Scientist: The surface this nanobody covers is mostly one strand and the loop that follows it, on a fimbrial protein from Xylella fastidiosa. The sequence may represent just one domain of that protein.

The target is: MSVAEADQGLISVRIDATQDKSMLPGVLGITPATDAASNVGIELVDVLNGNEHKIVFGQAIALGRTPVNASSTLQLPMRGRYIQTQTGKVGPGTANGTATFTVEYQ

The starting nanobody is: QVQLQESGGGSVQAGGSLRLSCVASGSSSPLYIMDWYRQAPGKQRELVAGIFSSGRANYGDFVKGRFTISRDNAKNTVYLQMDSLKPEDTAVYYCAAIDSPYVEGAPEYWGHGTQVTVSS

With residues numbered sequentially along each chain, not by an antibody scheme, how do the two meet?

Colleague: The binder's CDR3 runs along target Y82 to Q84, pairing backbone to backbone, and also reaches target E43, R81 and K89. CDR1, CDR2 and framework L47 gather around target Q84 to G88. All these structures, and every rise or fall in binding, come from computation, with no measurement to confirm them.

Scientist: Take Y32→E in the binder's CDR1. The tyrosine lies against target Q84 and hydrogen-bonds to its backbone. What happens?

Colleague: The predicted effect is positive, so this variant becomes the parent sequence. E32 has no lasting contact with the target, while binder N58 gains a hydrogen bond to the backbone of target T87. The loop may settle better without the bulky ring, but the contacts alone don't establish why.

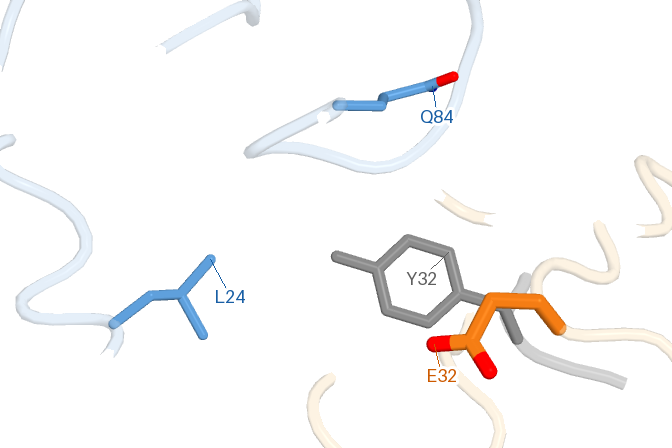
Y32→E near target L24 and Q84, with the old side chain in gray, the new one in orange and target residues in blue. In every panel, a dashed line is a polar contact in that particular model; the text counts only contacts that most of the models share.

Scientist: In CDR3, P101 rests on target I83 and shares a backbone hydrogen bond with Q84. What about P101→W?

Colleague: That brings a large predicted loss, and the binder can no longer be placed reliably. Tryptophan is probably too bulky for a spot where the two backbones must approach closely.

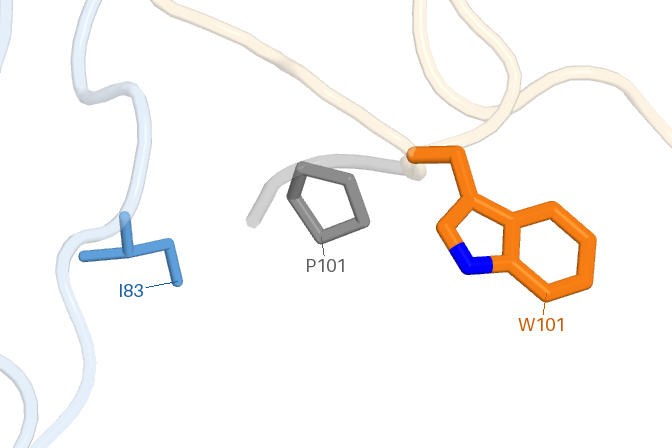
P101→W beside target I83, with the variant laid onto the earlier design's pose.

Scientist: F52 in CDR2 lies across target T85, Q86 and T87. How does F52→L fare?

Colleague: It is expected to hurt badly, and no dependable binding arrangement emerges. Leucine is still hydrophobic, but it presumably cannot reproduce the fit of a flat phenyl ring against this loop.

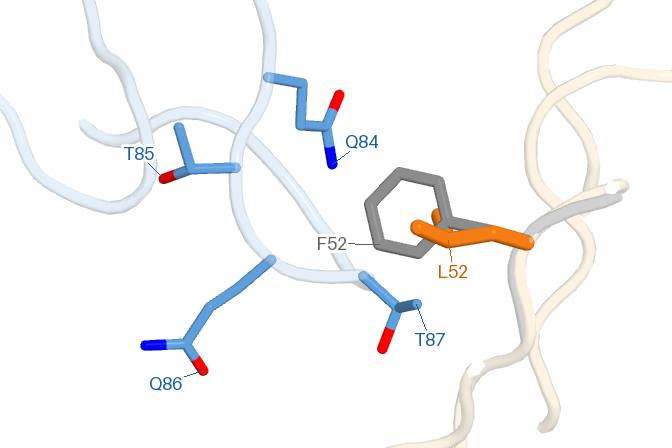
F52→L near target Q84 to T87, with the variant laid onto the earlier design's pose.

Scientist: Those target residues under the phenylalanine are polar. What does F52→D do?

Colleague: The modelled interaction gets much weaker, with the binder's position left uncertain. Polar residues also have carbon surfaces to cover. Aspartate likely covers little of them, and burying its charge would be costly.

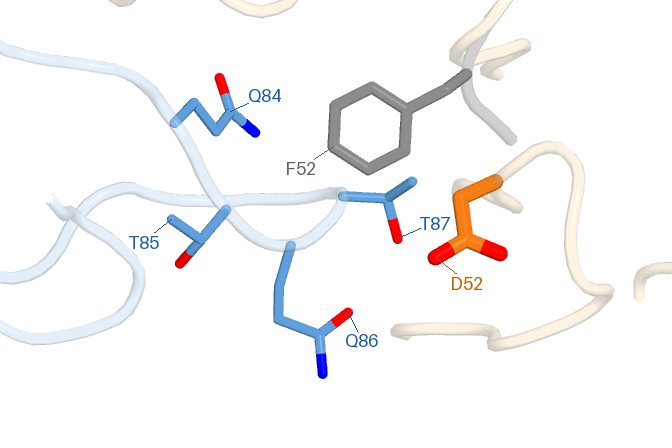
F52→D with target Q84, T85, Q86 and T87.

Scientist: Binder E108, in CDR3, forms a salt bridge with target K89. And E108→D?

Colleague: The predicted effect is negative, although D108 still makes the salt bridge. Aspartate is one methylene shorter, so it may reach the lysine with poorer geometry or at some cost to the loop.

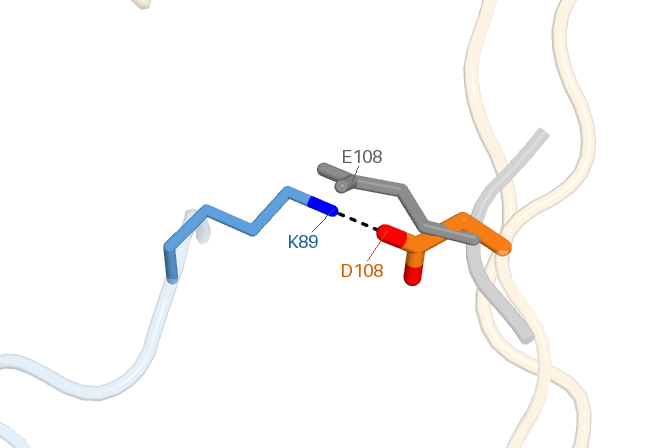
E108→D beside target K89.

Scientist: A106, also in CDR3, has no persistent contact with the target. What comes of A106→S?

Colleague: Predicted binding is essentially unchanged, and the parent sequence keeps alanine. Serine doesn't engage the target either, so its hydroxyl apparently has little to add or disturb.

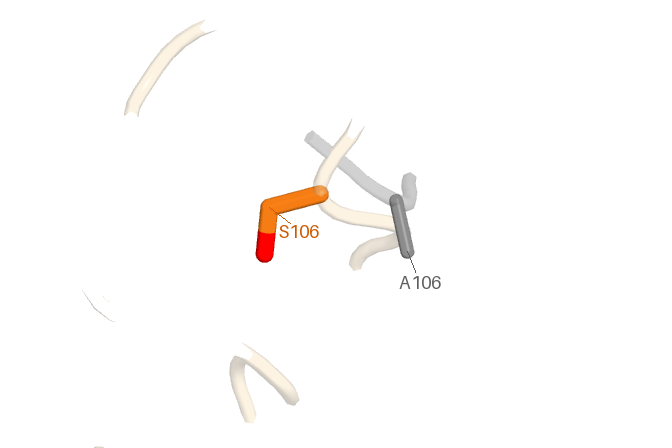
A106→S, with no target residue close enough to be drawn.

Scientist: Back at the ring covering target T85 to T87, what is the effect of F52→Y?

Colleague: A large predicted loss, with no trustworthy placement of the binder. Tyrosine adds only a hydroxyl, so being aromatic is evidently not enough. The ring's tip may have no room for that group, or no partner for it.

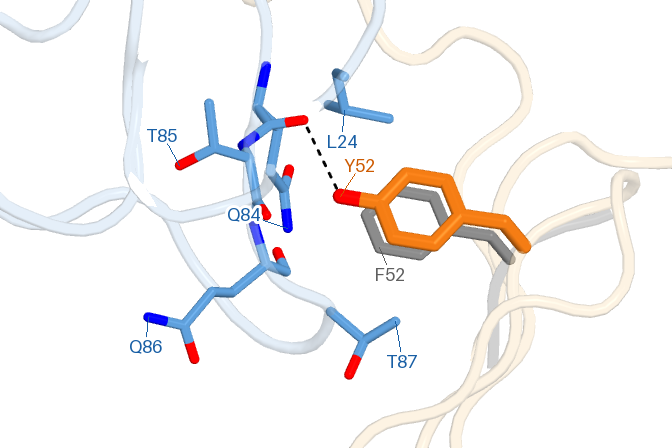
F52→Y with target L24 and Q84 to T87.

Scientist: P107 in CDR3 makes no stable target contact. How does P107→T turn out?

Colleague: The modelled interaction gets stronger, and the parent sequence now carries both E32 and T107. The threonine itself stays clear of the target, but binder N58 gains a hydrogen bond to target Q86. Removing proline's backbone constraint may let the binder seat differently, though any link to that distant bond is an inference.

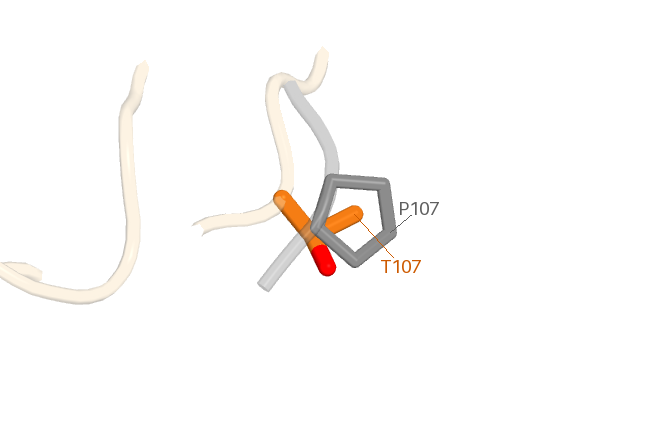
P107→T, with no target residue near enough to appear.

Scientist: I33 in CDR1 nestles against target Q84 and T87. What about I33→H?

Colleague: It is expected to hurt severely. H33 touches the same two residues, but binder N58 loses its bond to target Q86. A flat, polar imidazole probably fills this space less well than branched isoleucine and may shift the neighboring contacts.

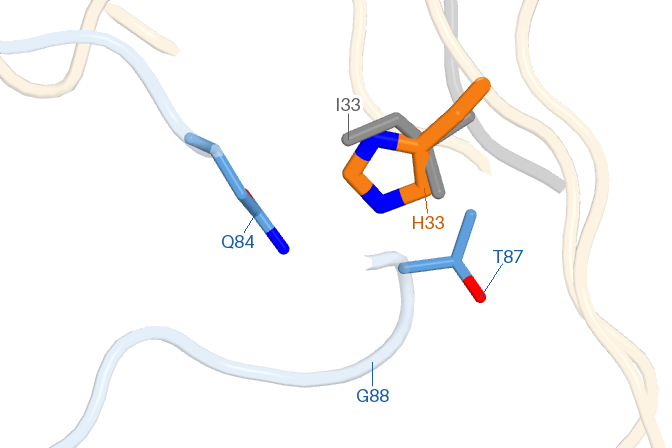
I33→H with target Q84, T87 and G88.

Scientist: G50 in CDR2 only grazes target T87. What does G50→H give?

Colleague: The predicted effect is strongly negative, and the complex has no well-defined arrangement. Glycine's light contact need not mean spare room. Its lack of a side chain may be what lets the target loop come close.

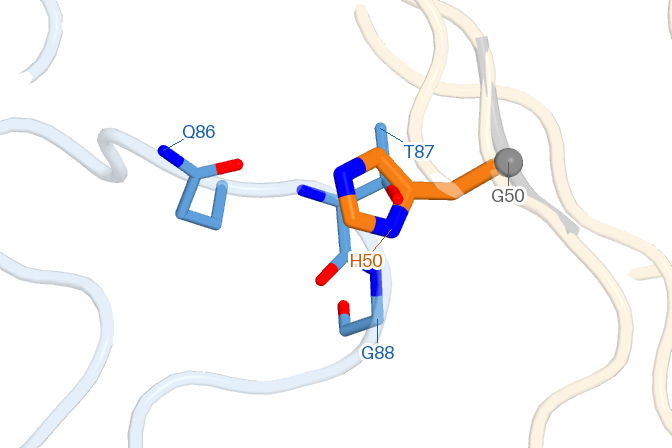
G50→H near target Q86, T87 and G88, with the variant laid onto the earlier design's pose.

Scientist: Return to P101, with its contact to target I83 and its backbone bond to Q84. How does P101→V compare?

Colleague: The prediction is about level with the parent sequence, so proline stays. Valine preserves both interactions, and binder V103 picks up a contact with target I83. Taken with the tryptophan result, this suggests that a compact nonpolar side chain matters more than proline's ring.

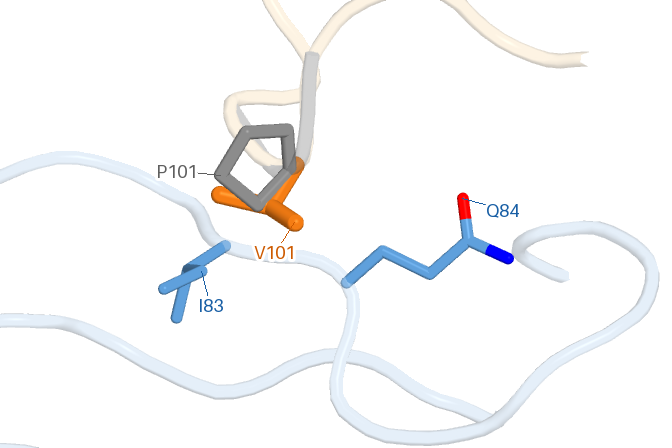
P101→V beside target I83 and Q84.

Scientist: D35 in CDR1 hydrogen-bonds to the backbone of target G88. What happens with D35→W?

Colleague: The modelled interaction weakens sharply, and no convincing docked position remains. The indole probably crowds the target loop, besides removing the short polar group that held its backbone.

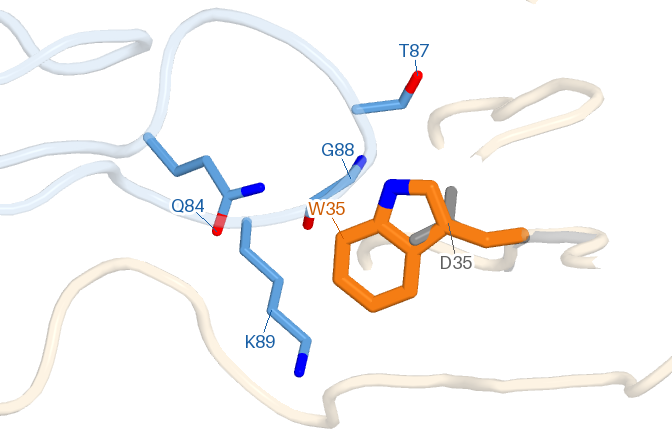
D35→W near target Q84, T87, G88 and K89, with the variant laid onto the earlier design's pose.

Scientist: And D35→N, at that same contact with target G88?

Colleague: There is no appreciable predicted change, and the parent sequence retains aspartate. N35 keeps the hydrogen bond and also sits snugly against G88. Elsewhere, binder I98 comes to touch target K89, while binder Y102 loses its hydrogen bond to target R81. Size and hydrogen bonding seem to count for more than charge at position 35.

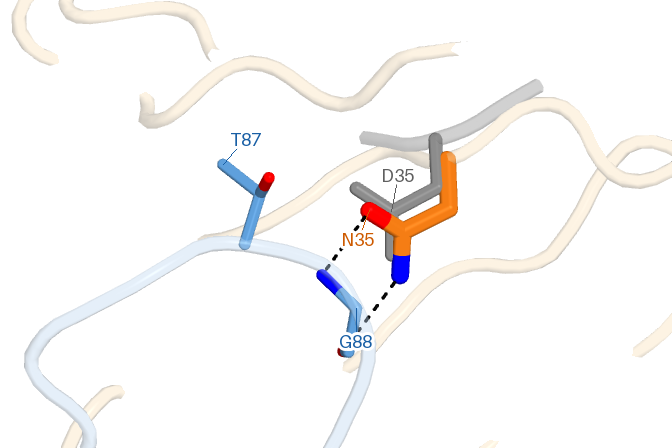
D35→N with target T87 and G88.

Scientist: What if the aspartate bonded to target G88 becomes histidine, D35→H?

Colleague: That gives a large predicted loss. The binder adopts a different pose, in which H35 just brushes target L63, G64 and L74. Histidine can form hydrogen bonds, but its ring is probably too large or wrongly shaped for the place beside G88.

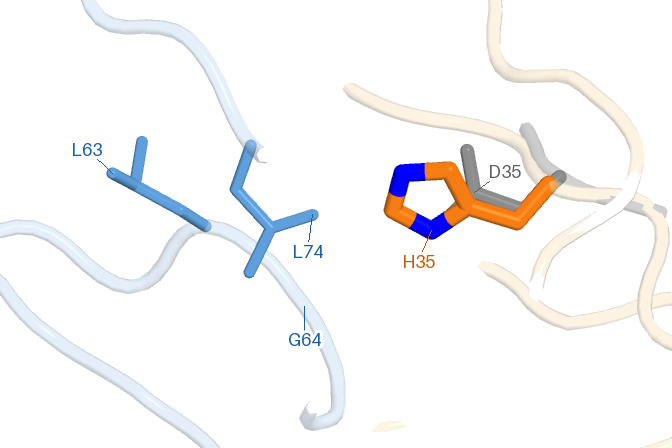
D35→H near target L63, G64 and L74, with the old binder laid onto the new pose.

Scientist: Y102 in CDR3 hydrogen-bonds to target E43 and R81, and lies against both of them and I83. How does Y102→L do?

Colleague: It is expected to hurt. Leucine retains only the packing against R81, although binder V103 gains contact with target I83. Tyrosine likely suits this patch because its ring covers the side chains while its hydroxyl can bond to their charged ends.

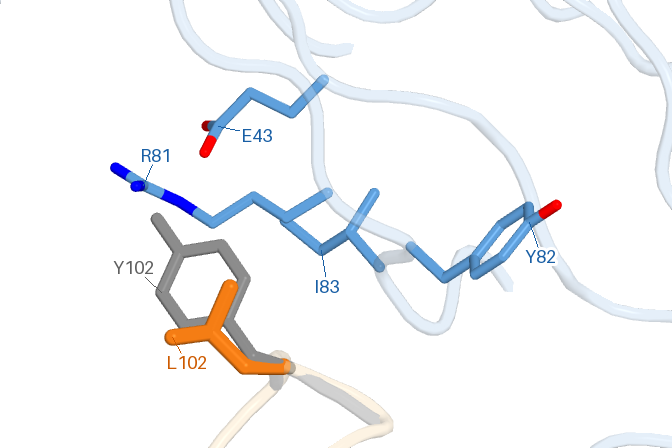
Y102→L with target E43, R81, Y82 and I83.

Scientist: What about F52→T, replacing the ring over target T85, Q86 and T87 with a small, branched side chain?

Colleague: The predicted effect is heavily negative, and the binder's placement is unresolved. Threonine probably leaves much of the loop uncovered. Alongside leucine, aspartate and tyrosine, it points to a need for phenylalanine's particular size, shape and nonpolar edge.

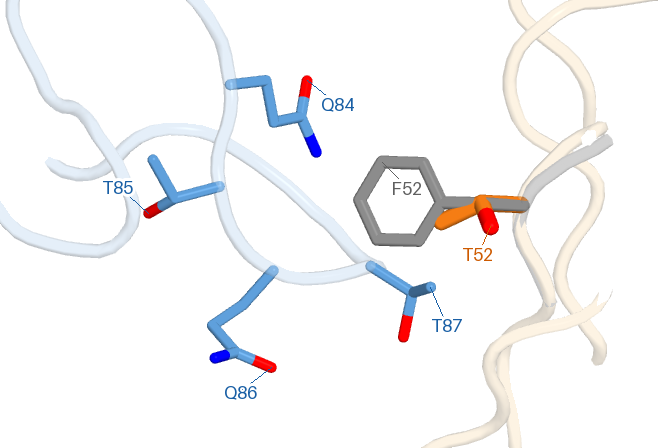
F52→T near target Q84 to T87, with the variant laid onto the earlier design's pose.

Scientist: N58 in CDR2 hydrogen-bonds to target Q86 and T87, including the T87 backbone. What does N58→L do?

Colleague: The modelled interaction gets weaker. L58 makes only glancing contact with those two residues. Leucine is similar in size but cannot donate or accept hydrogen bonds through its side chain, which likely explains the loss.

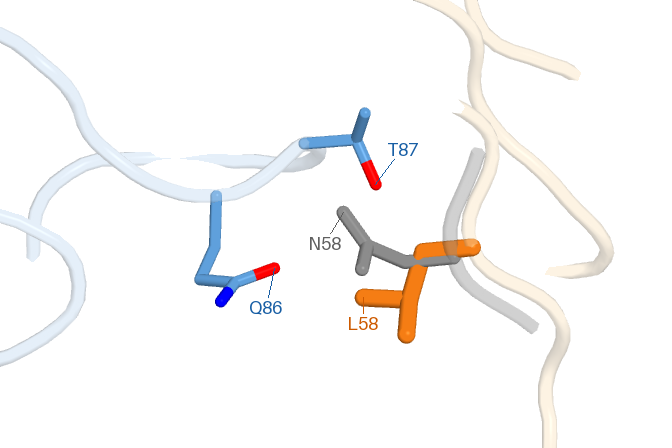
N58→L beside target Q86 and T87.

Scientist: G50 has just that faint contact with target T87. How about G50→L?

Colleague: A large loss is predicted, with no credible binding geometry. Nonpolar leucine and polar histidine have the same effect here, so lack of space is the likeliest cause.

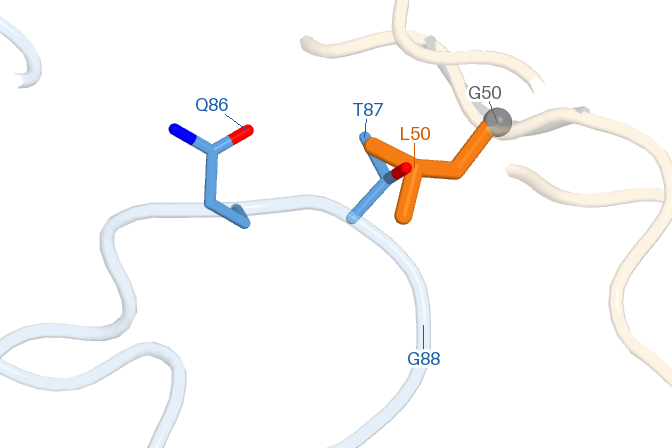
G50→L near target Q86, T87 and G88, with the variant laid onto the earlier design's pose.

Scientist: Its CDR2 neighbor I51 also skims target T87. What follows from I51→V?

Colleague: The predicted effect is neutral, and isoleucine is kept. V51 touches T87 just as lightly, so the missing carbon seems unimportant. Binder Y102 loses its hydrogen bond to target R81, for no evident reason. As with D35→N, that bond disappears without an overall predicted loss.

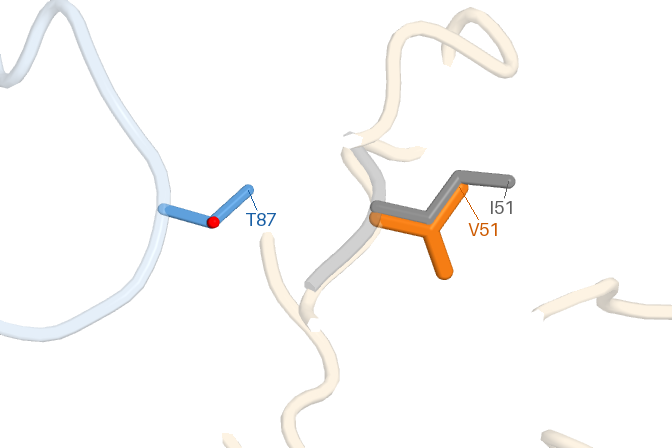
I51→V beside target T87.

Scientist: Which design comes out best overall?

Colleague: The one carrying Y32→E and P107→T. It shows a large predicted gain over the start, and its interface is modelled with confidence, although neither new residue makes steady contact with the target.

Its sequence is: QVQLQESGGGSVQAGGSLRLSCVASGSSSPLEIMDWYRQAPGKQRELVAGIFSSGRANYGDFVKGRFTISRDNAKNTVYLQMDSLKPEDTAVYYCAAIDSPYVEGATEYWGHGTQVTVSS

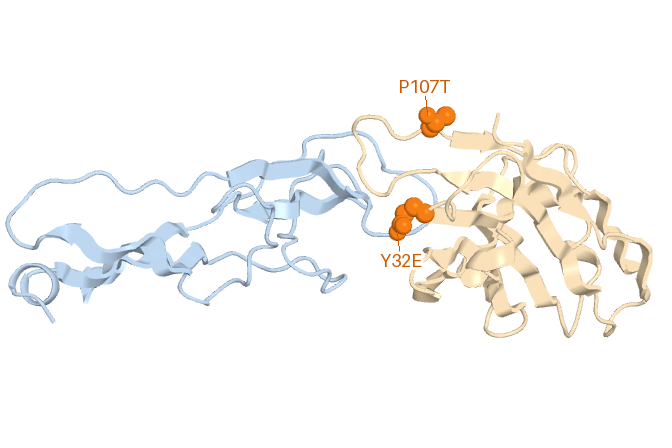
The whole final complex, with the target in pale blue, the binder in pale orange and the side chains that differ from the start as orange spheres.

Scientist: So what does this target want from a binder?

Colleague: Along the target loop from T85 to G88, the predictions favor a close fit: phenylalanine at binder position 52, isoleucine at 33 and glycine at 50. They also favor short hydrogen-bonding side chains, with aspartate or asparagine at 35 for target G88 and asparagine at 58 for target Q86 and T87. Binder L47 touches target G88 and binder R56 bonds to the backbone of target T85, but neither is probed by a substitution.

Along the strand, the favored CDR3 keeps the backbone pairing of positions 101 and 103 with target Q84 and Y82. It has compact proline or valine at 101, tyrosine at 102 for target E43 and R81, and glutamate at 108 to reach target K89.

The predictions argue against bulk at binder positions 35, 50 and 101, histidine at 33, replacing F52, removing the polar groups at 58 and 102, and shortening E108. They favor leaving those contacts intact and varying nearby loop positions, as with glutamate at 32 and threonine at 107.